The binder covers a target surface where a short, largely hydrophobic strand-and-loop patch lies beside a helix and polar loops. The target is a bacterial protein containing a gamma-butyrobetaine hydroxylase-like N-terminal domain. Nothing here has been measured: all structures and binding effects are computed.

Target sequence: MGMSEEPKKKMEESEMTPSDVKQVDESTLGITWPDGHESVYPVKLLREKCPCAHCIDEWTGEKKIKPGMIPDTIRPLKIKAVGLYALQFDWNDGHSTGLYPYELLRRLCQCGECKTQNAA

Starting binder: SEYAAEFRRAGVSERGRSAFEALAVFGENQPMPPERARRRDRRMDEMAREFARFVRERRPSEAEQRAFLRRKFREMMRELGMERSGEEFLRYL

Co-folded model of the target and the binder:
Amino acid sequence: MGMSEEPKKKMEESEMTPSDVKQVDESTLGITWPDGHESVYPVKLLREKCPCAHCIDEWTGEKKIKPGMIPDTIRPLKIKAVGLYALQFDWNDGHSTGLYPYELLRRLCQCGECKTQNAA
Amino acid sequence: SEYAAEFRRAGVSERGRSAFEALAVFGENQPMPPERARRRDRRMDEMAREFARFVRERRPSEAEQRAFLRRKFREMMRELGMERSGEEFLRYL
């Protein structure tokens, strides 16, 4: 009666380094988190959400990327881990200044549970 | 990277070294005029030396190492006129 499967440990905020990062296919990135949660991202979404100052105005905070600007053929040419905290992407549109902290990537997870939590 | 040996000799943890690397890459990625970029580079060098000294002399925890880096990077980004971008990134470290 309280007996359960060995549940995966809840991930502490400071331990967000993924256990695996892979391109599921040319348009889809997969991340496995330390707690075992799996996230799948359309790479177009990631490009549209680029946090760098070329993509977000420093003074106003407005996104410089408008709907429709990023084509469906966008894809990463290179994805590199930066320490224990972030991924950096080089995109086939020439954009290479996007640095995505793992906490940001975790918040961008598209699964139903995560979208419900992040909408609150 | 270029500070790794100095950080290891000072006793900087792996997480502390990684945090510094992430801040350095973030700073390098910000658009700014060449004169401001040179100031950023000098300030990053200064922050690295201060961090190594702090760790060597005070033997801080991993959390204290991150707090030091967050404080110094915040100061640098404010001085460079990039306070908003700096604060946004620091929310993730």

Each variant places substitutions in the incumbent, the best binder so far.

Problem: Binder Arg91 grazes target Glu103. What does R91Q do?

Solution: Predicted binding is unchanged, and the incumbent stays. Gln91 brushes target Glu103 and Arg107, suggesting a peripheral position whose charge matters little.

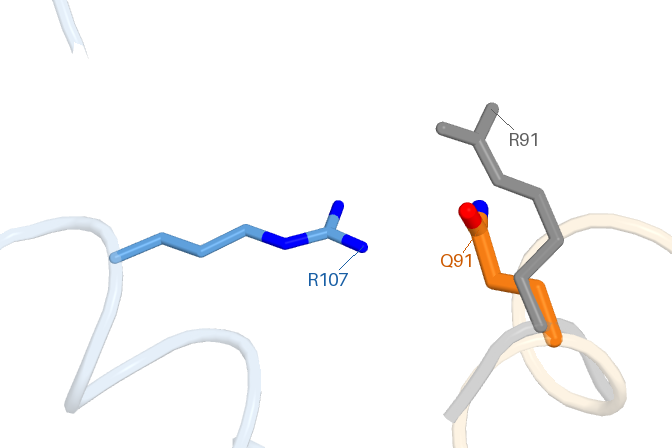
R91Q near target Arg107, with the old side chain gray, the new one orange and target residues blue. Here and below, any dashes link polar atoms that lie close in one sampled model; the text follows the consensus of the predictions, so the two can differ.

Problem: Binder Ser18 nestles against target Gly83, Leu84 and Tyr85. How does S18D fare?

Solution: It is expected to reduce affinity sharply and is dropped. No reliable bound arrangement emerges, probably because this snug site suits neither extra bulk nor a buried carboxylate.

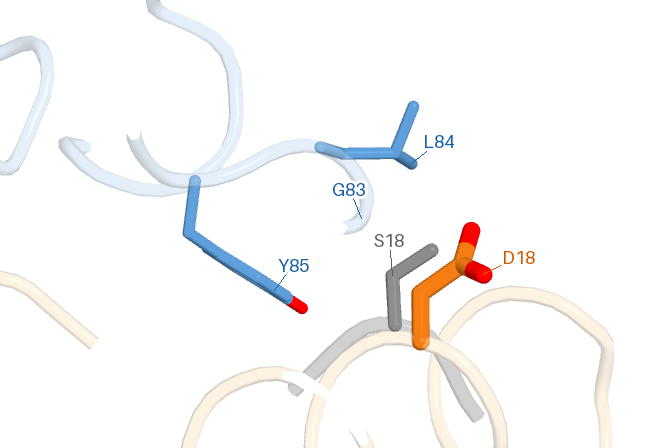
S18D beside target Gly83, Leu84 and Tyr85.

Problem: Binder Arg66 lightly touches target Ser14 and Tyr85. What follows from R66F?

Solution: Predicted binding holds steady, so the incumbent remains. Phe66 only skims target Tyr85, apparently finding little to stack against.

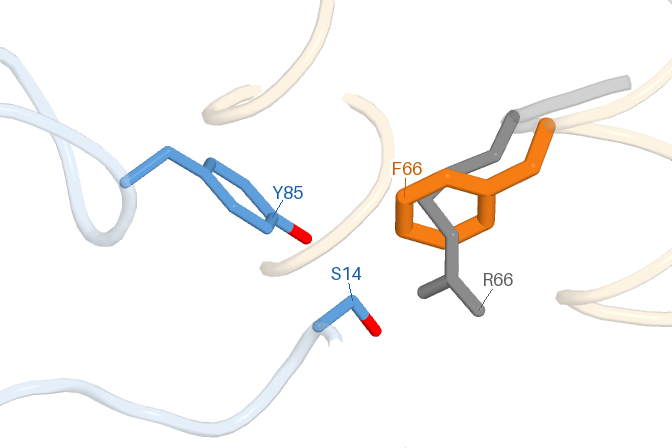
R66F with target Ser14 and Tyr85.

Problem: Binder Asn29 hydrogen-bonds to target Gln88 and the Thr97 backbone, while binder Pro31 rests on target Ala53 and His54. What about N29W+P31T?

Solution: The pair is predicted to diminish binding greatly and is discarded. Its placement is uncertain. Tryptophan may crowd the site, or losing proline may loosen the binder's loop; the effects cannot be separated.

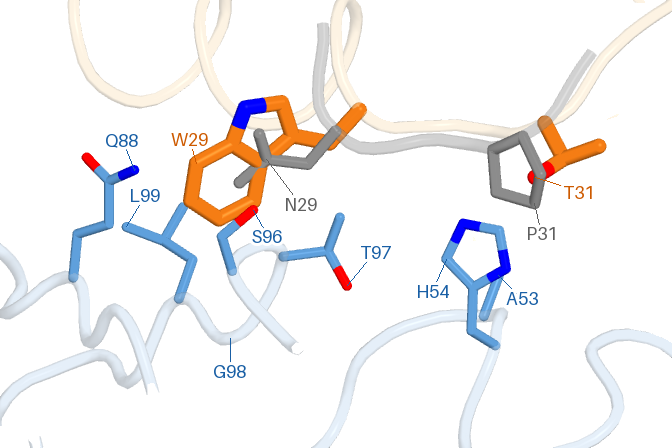
N29W+P31T near target Ala53, His54, Gln88 and Thr97.

Problem: N29L alone removes the amide that bonds to target Gln88 and Thr97. What happens?

Solution: Predicted binding is unchanged, and Asn29 stays. Leu29 lies against both residues, and binder Arg15 gains a salt bridge to target Glu15. A similarly sized nonpolar group seems able to replace the hydrogen bonds.

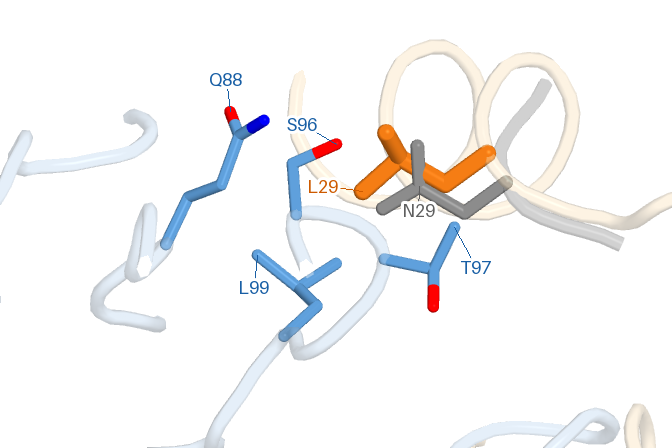
N29L beside target Gln88 and Thr97.

Problem: Binder Glu14 leans on target Leu84, and binder Val25 on target Val82 and Leu99. How does E14D+V25N compare?

Solution: Predicted binding is severely reduced, with no dependable pose, and the pair is rejected. A polar amide between hydrophobic residues is a plausible cause, though the shorter Asp14 may contribute.

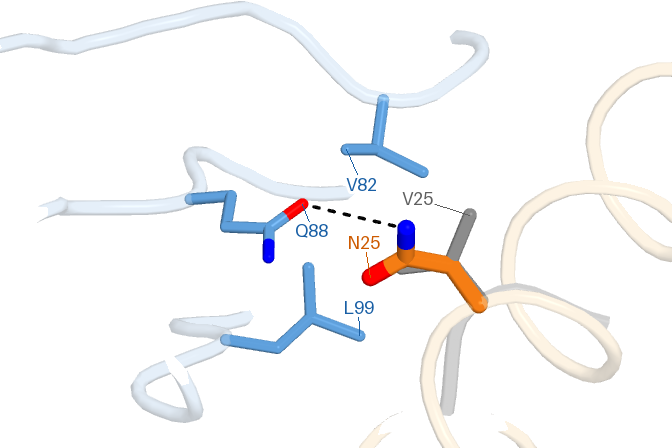
V25N with target Val82, Gln88 and Leu99.

Problem: Binder Ser18 meets target Gly83 through Tyr85, and binder Tyr92 covers target Pro101, Glu103 and Leu104. What does S18N+Y92F do?

Solution: It is expected to reduce affinity and is set aside. The complex is not confidently modelled. Crowding by Asn18 would fit the S18D result, but the missing tyrosine hydroxyl could also matter.

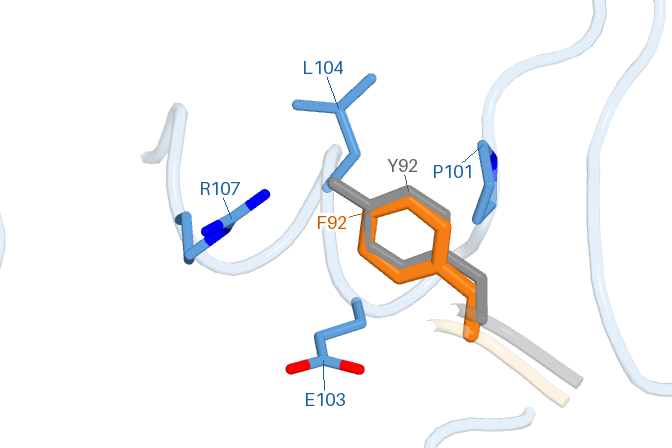
Y92F beside target Pro101, Glu103, Leu104 and Arg107.

Problem: Binder Arg15 hydrogen-bonds to the target's Ser14 backbone, contacts its Leu84, and bonds through its own backbone to target Tyr85. What is the effect of R15A?

Solution: Predicted binding is reduced, so arginine stays. No trustworthy pose results; alanine presumably lacks the reach and donor groups to tie these target segments together.

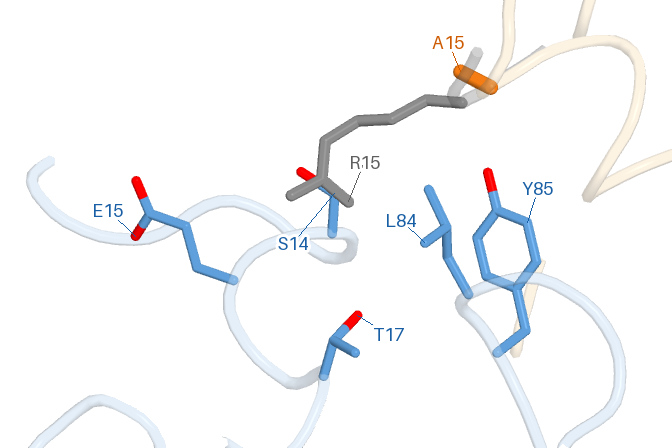
R15A near target Ser14, Glu15, Leu84 and Tyr85.

Problem: E14R reverses the charge of a binder residue resting on target Leu84. What results?

Solution: Predicted binding is much the same, leaving the incumbent in place. Arg14 makes only glancing contact with target Leu84, so neither the charge nor close packing appears essential.

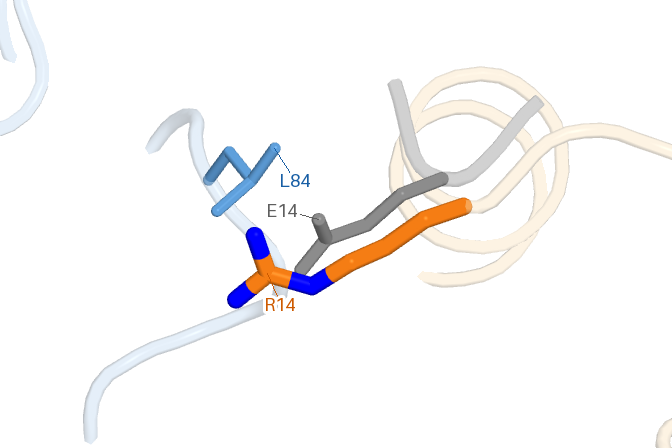
E14R beside target Leu84.

Problem: R15E reverses the charge of the binder residue touching target Ser14, Leu84 and Tyr85. What results here?

Solution: It is predicted to diminish binding and is dropped, with its placement unresolved. Glutamate could repel target Glu15, but alanine's similar result points to losing arginine itself.

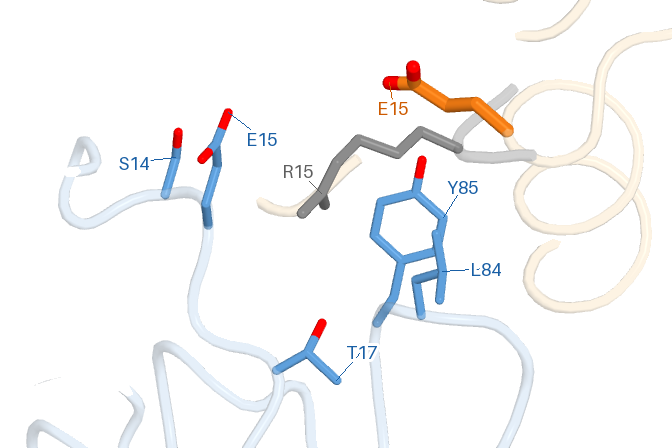
R15E near target Ser14, Glu15, Leu84 and Tyr85.

Problem: Binder Met82, in a loop, lies against target Glu58. How does M82G fare?

Solution: Predicted binding is unchanged, and the variant is not kept. Gly82 hardly reaches target Glu58, and some packing elsewhere disappears, while binder Tyr92 gains a hydrogen bond to target Arg107. Methionine seems to contribute little.

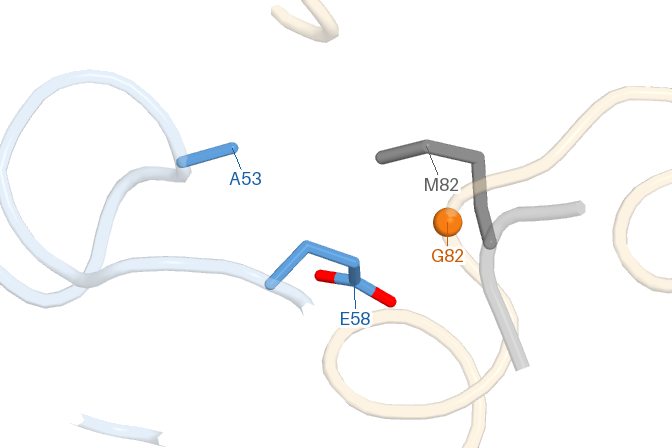
M82G with target Ala53 and Glu58.

Problem: Binder Gly27 has no lasting target contact, and binder Met82 touches target Glu58. What does G27A+M82Y do?

Solution: The pair is expected to enhance affinity and becomes the incumbent. Tyr82 spans target Ala53 and Glu58, while new hydrogen bonds join the binder's Glu83 backbone to target Glu58 and binder Arg66 to target Tyr85. Ala27 still makes no steady contact. The ring may add coverage and alanine may steady its helix, but neither is tested alone.

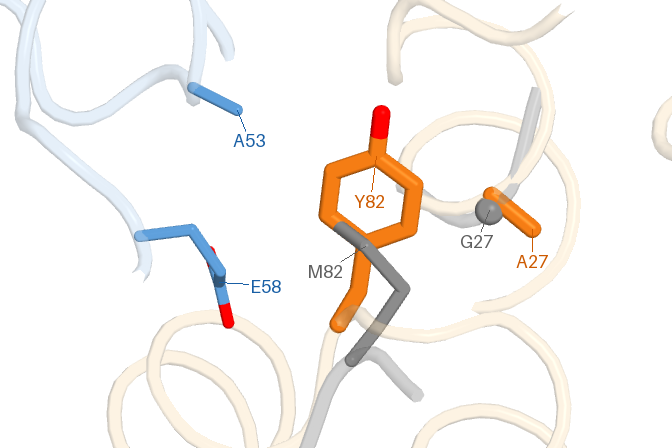
M82Y and G27A, with target Ala53 and Glu58.

Problem: Binder Arg84 contacts target Glu58 and Gly61, bonding to Glu58 through its backbone, and binder Leu93 rests on target Tyr85. What follows from R84M+L93G?

Solution: Predicted binding is greatly reduced, and the incumbent stands. No convincing pose is found. Losing positive charge near an acidic loop, losing hydrophobic cover for target Tyr85, or both could be responsible.

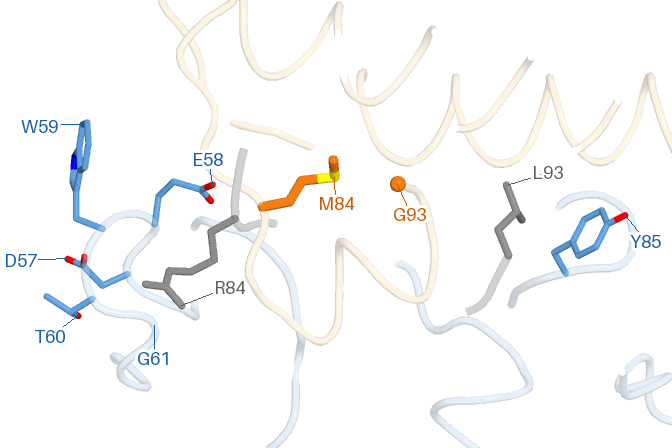
R84M+L93G laid onto the earlier design's pose, near target Asp57, Glu58, Gly61 and Tyr85.

Problem: Binder Ser85 hydrogen-bonds to target Glu58 through both side chain and backbone. What about S85H?

Solution: It is predicted to boost binding and is carried forward. His85 keeps those bonds, fits against target Cys52, Ala53, Ile56 and Glu58, and bonds to the Ile56 backbone. Binder Gln30 gains a bond to the target's Ala53 backbone, while binder Arg66 loses its bond to target Tyr85. The polar ring likely fills space that serine leaves empty.

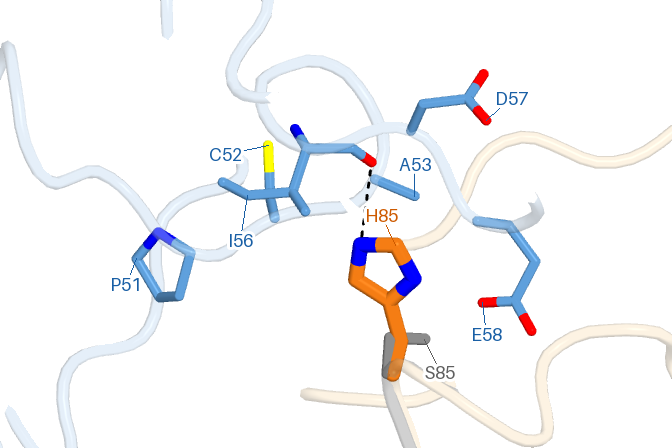
S85H among target Cys52, Ala53, Ile56 and Glu58.

Problem: S18K lengthens the binder side chain facing target Gly83, Leu84 and Tyr85. How does it compare?

Solution: Predicted binding is reduced, so serine remains. Lys18 retains target Gly83 and Leu84 but loses Tyr85. Binder Arg15 also loses its backbone bond to that tyrosine, and binder Glu21 leaves target Val82. Extra bulk probably keeps the helix from seating closely.

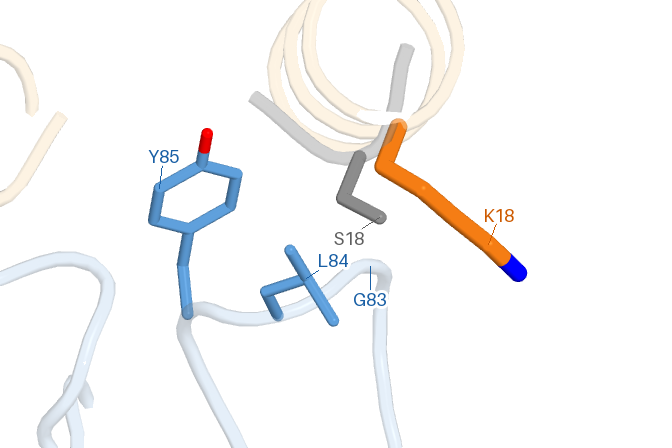
S18K beside target Gly83, Leu84 and Tyr85.

Problem: Binder Arg66 now just brushes target Tyr85. What does R66S do?

Solution: Predicted binding is improved, giving a new incumbent. Binder Ser66 and Arg70 both contact target Met11, whose backbone hydrogen-bonds to that of binder Leu93. Since bulky phenylalanine brings no gain, the small serine probably helps by making room for the target's N-terminal segment.

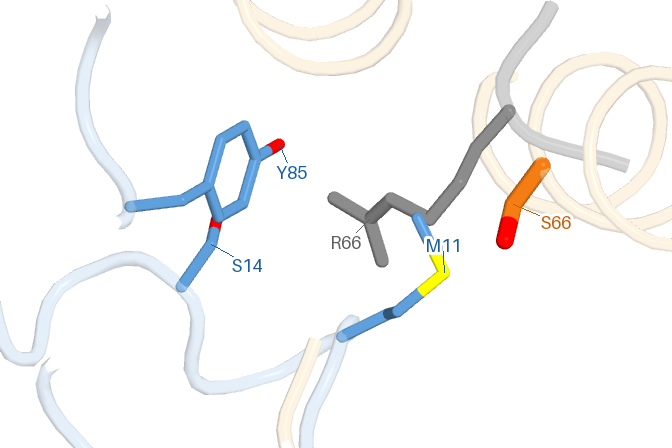
R66S with target Met11, Ser14 and Tyr85.

Problem: Binder Asn29 sits against target Thr97 and bonds to its backbone. What is the effect of N29Y?

Solution: It is expected to reduce affinity substantially and is rejected. Tyr29 contacts target Gln88 and Thr97 without that bond, and binder Arg70 and Leu93 lose target Met11. Leucine is tolerated without the bond too, so the ring's size is the likelier cause.

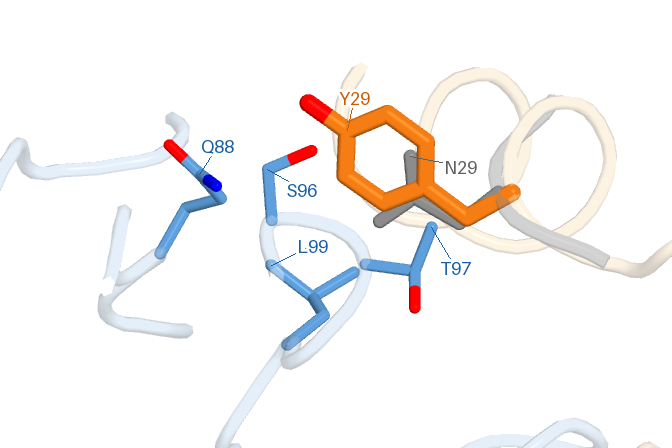
N29Y beside target Gln88 and Thr97.

The best design overall carries G27A+R66S+M82Y+S85H. Its interface is confidently modelled, and its predicted binding is greatly improved over the start.

Final binder: SEYAAEFRRAGVSERGRSAFEALAVFAENQPMPPERARRRDRRMDEMAREFARFVRERRPSEAEQSAFLRRKFREMMRELGYERHGEEFLRYL

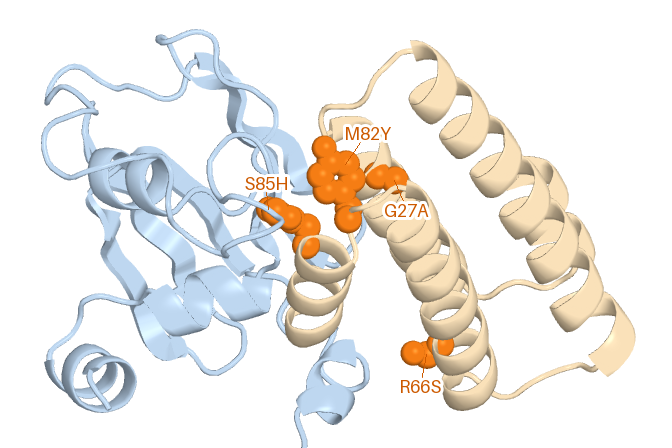
The final complex, with the target pale blue, the binder pale orange and side chains that differ from the start as orange spheres.

Along the target patch formed by Val82 through Tyr85 and Leu99, the predictions favor a small residue at binder position 18 and arginine at 15, which ends up paired with target Glu15. Binder Val25, Phe26, Phe89 and Leu93 supply hydrophobic cover, and Tyr92 extends it over target Pro101 and Leu104, though none is tested alone. Position 29 accepts a medium-sized side chain, polar or not.

At the target loop from Cys52 to Gly61, the predictions favor histidine at binder position 85, alongside Arg84 and the Tyr82 introduced together with Ala27. A small residue at 66 appears to accommodate target Met11, while 14 and 91 tolerate a change of charge. The predictions argue against larger or charged residues at 18, aromatic rings at 29 and replacing Arg15, and more tentatively against a polar residue at 25 or giving up Arg84 and Leu93 together.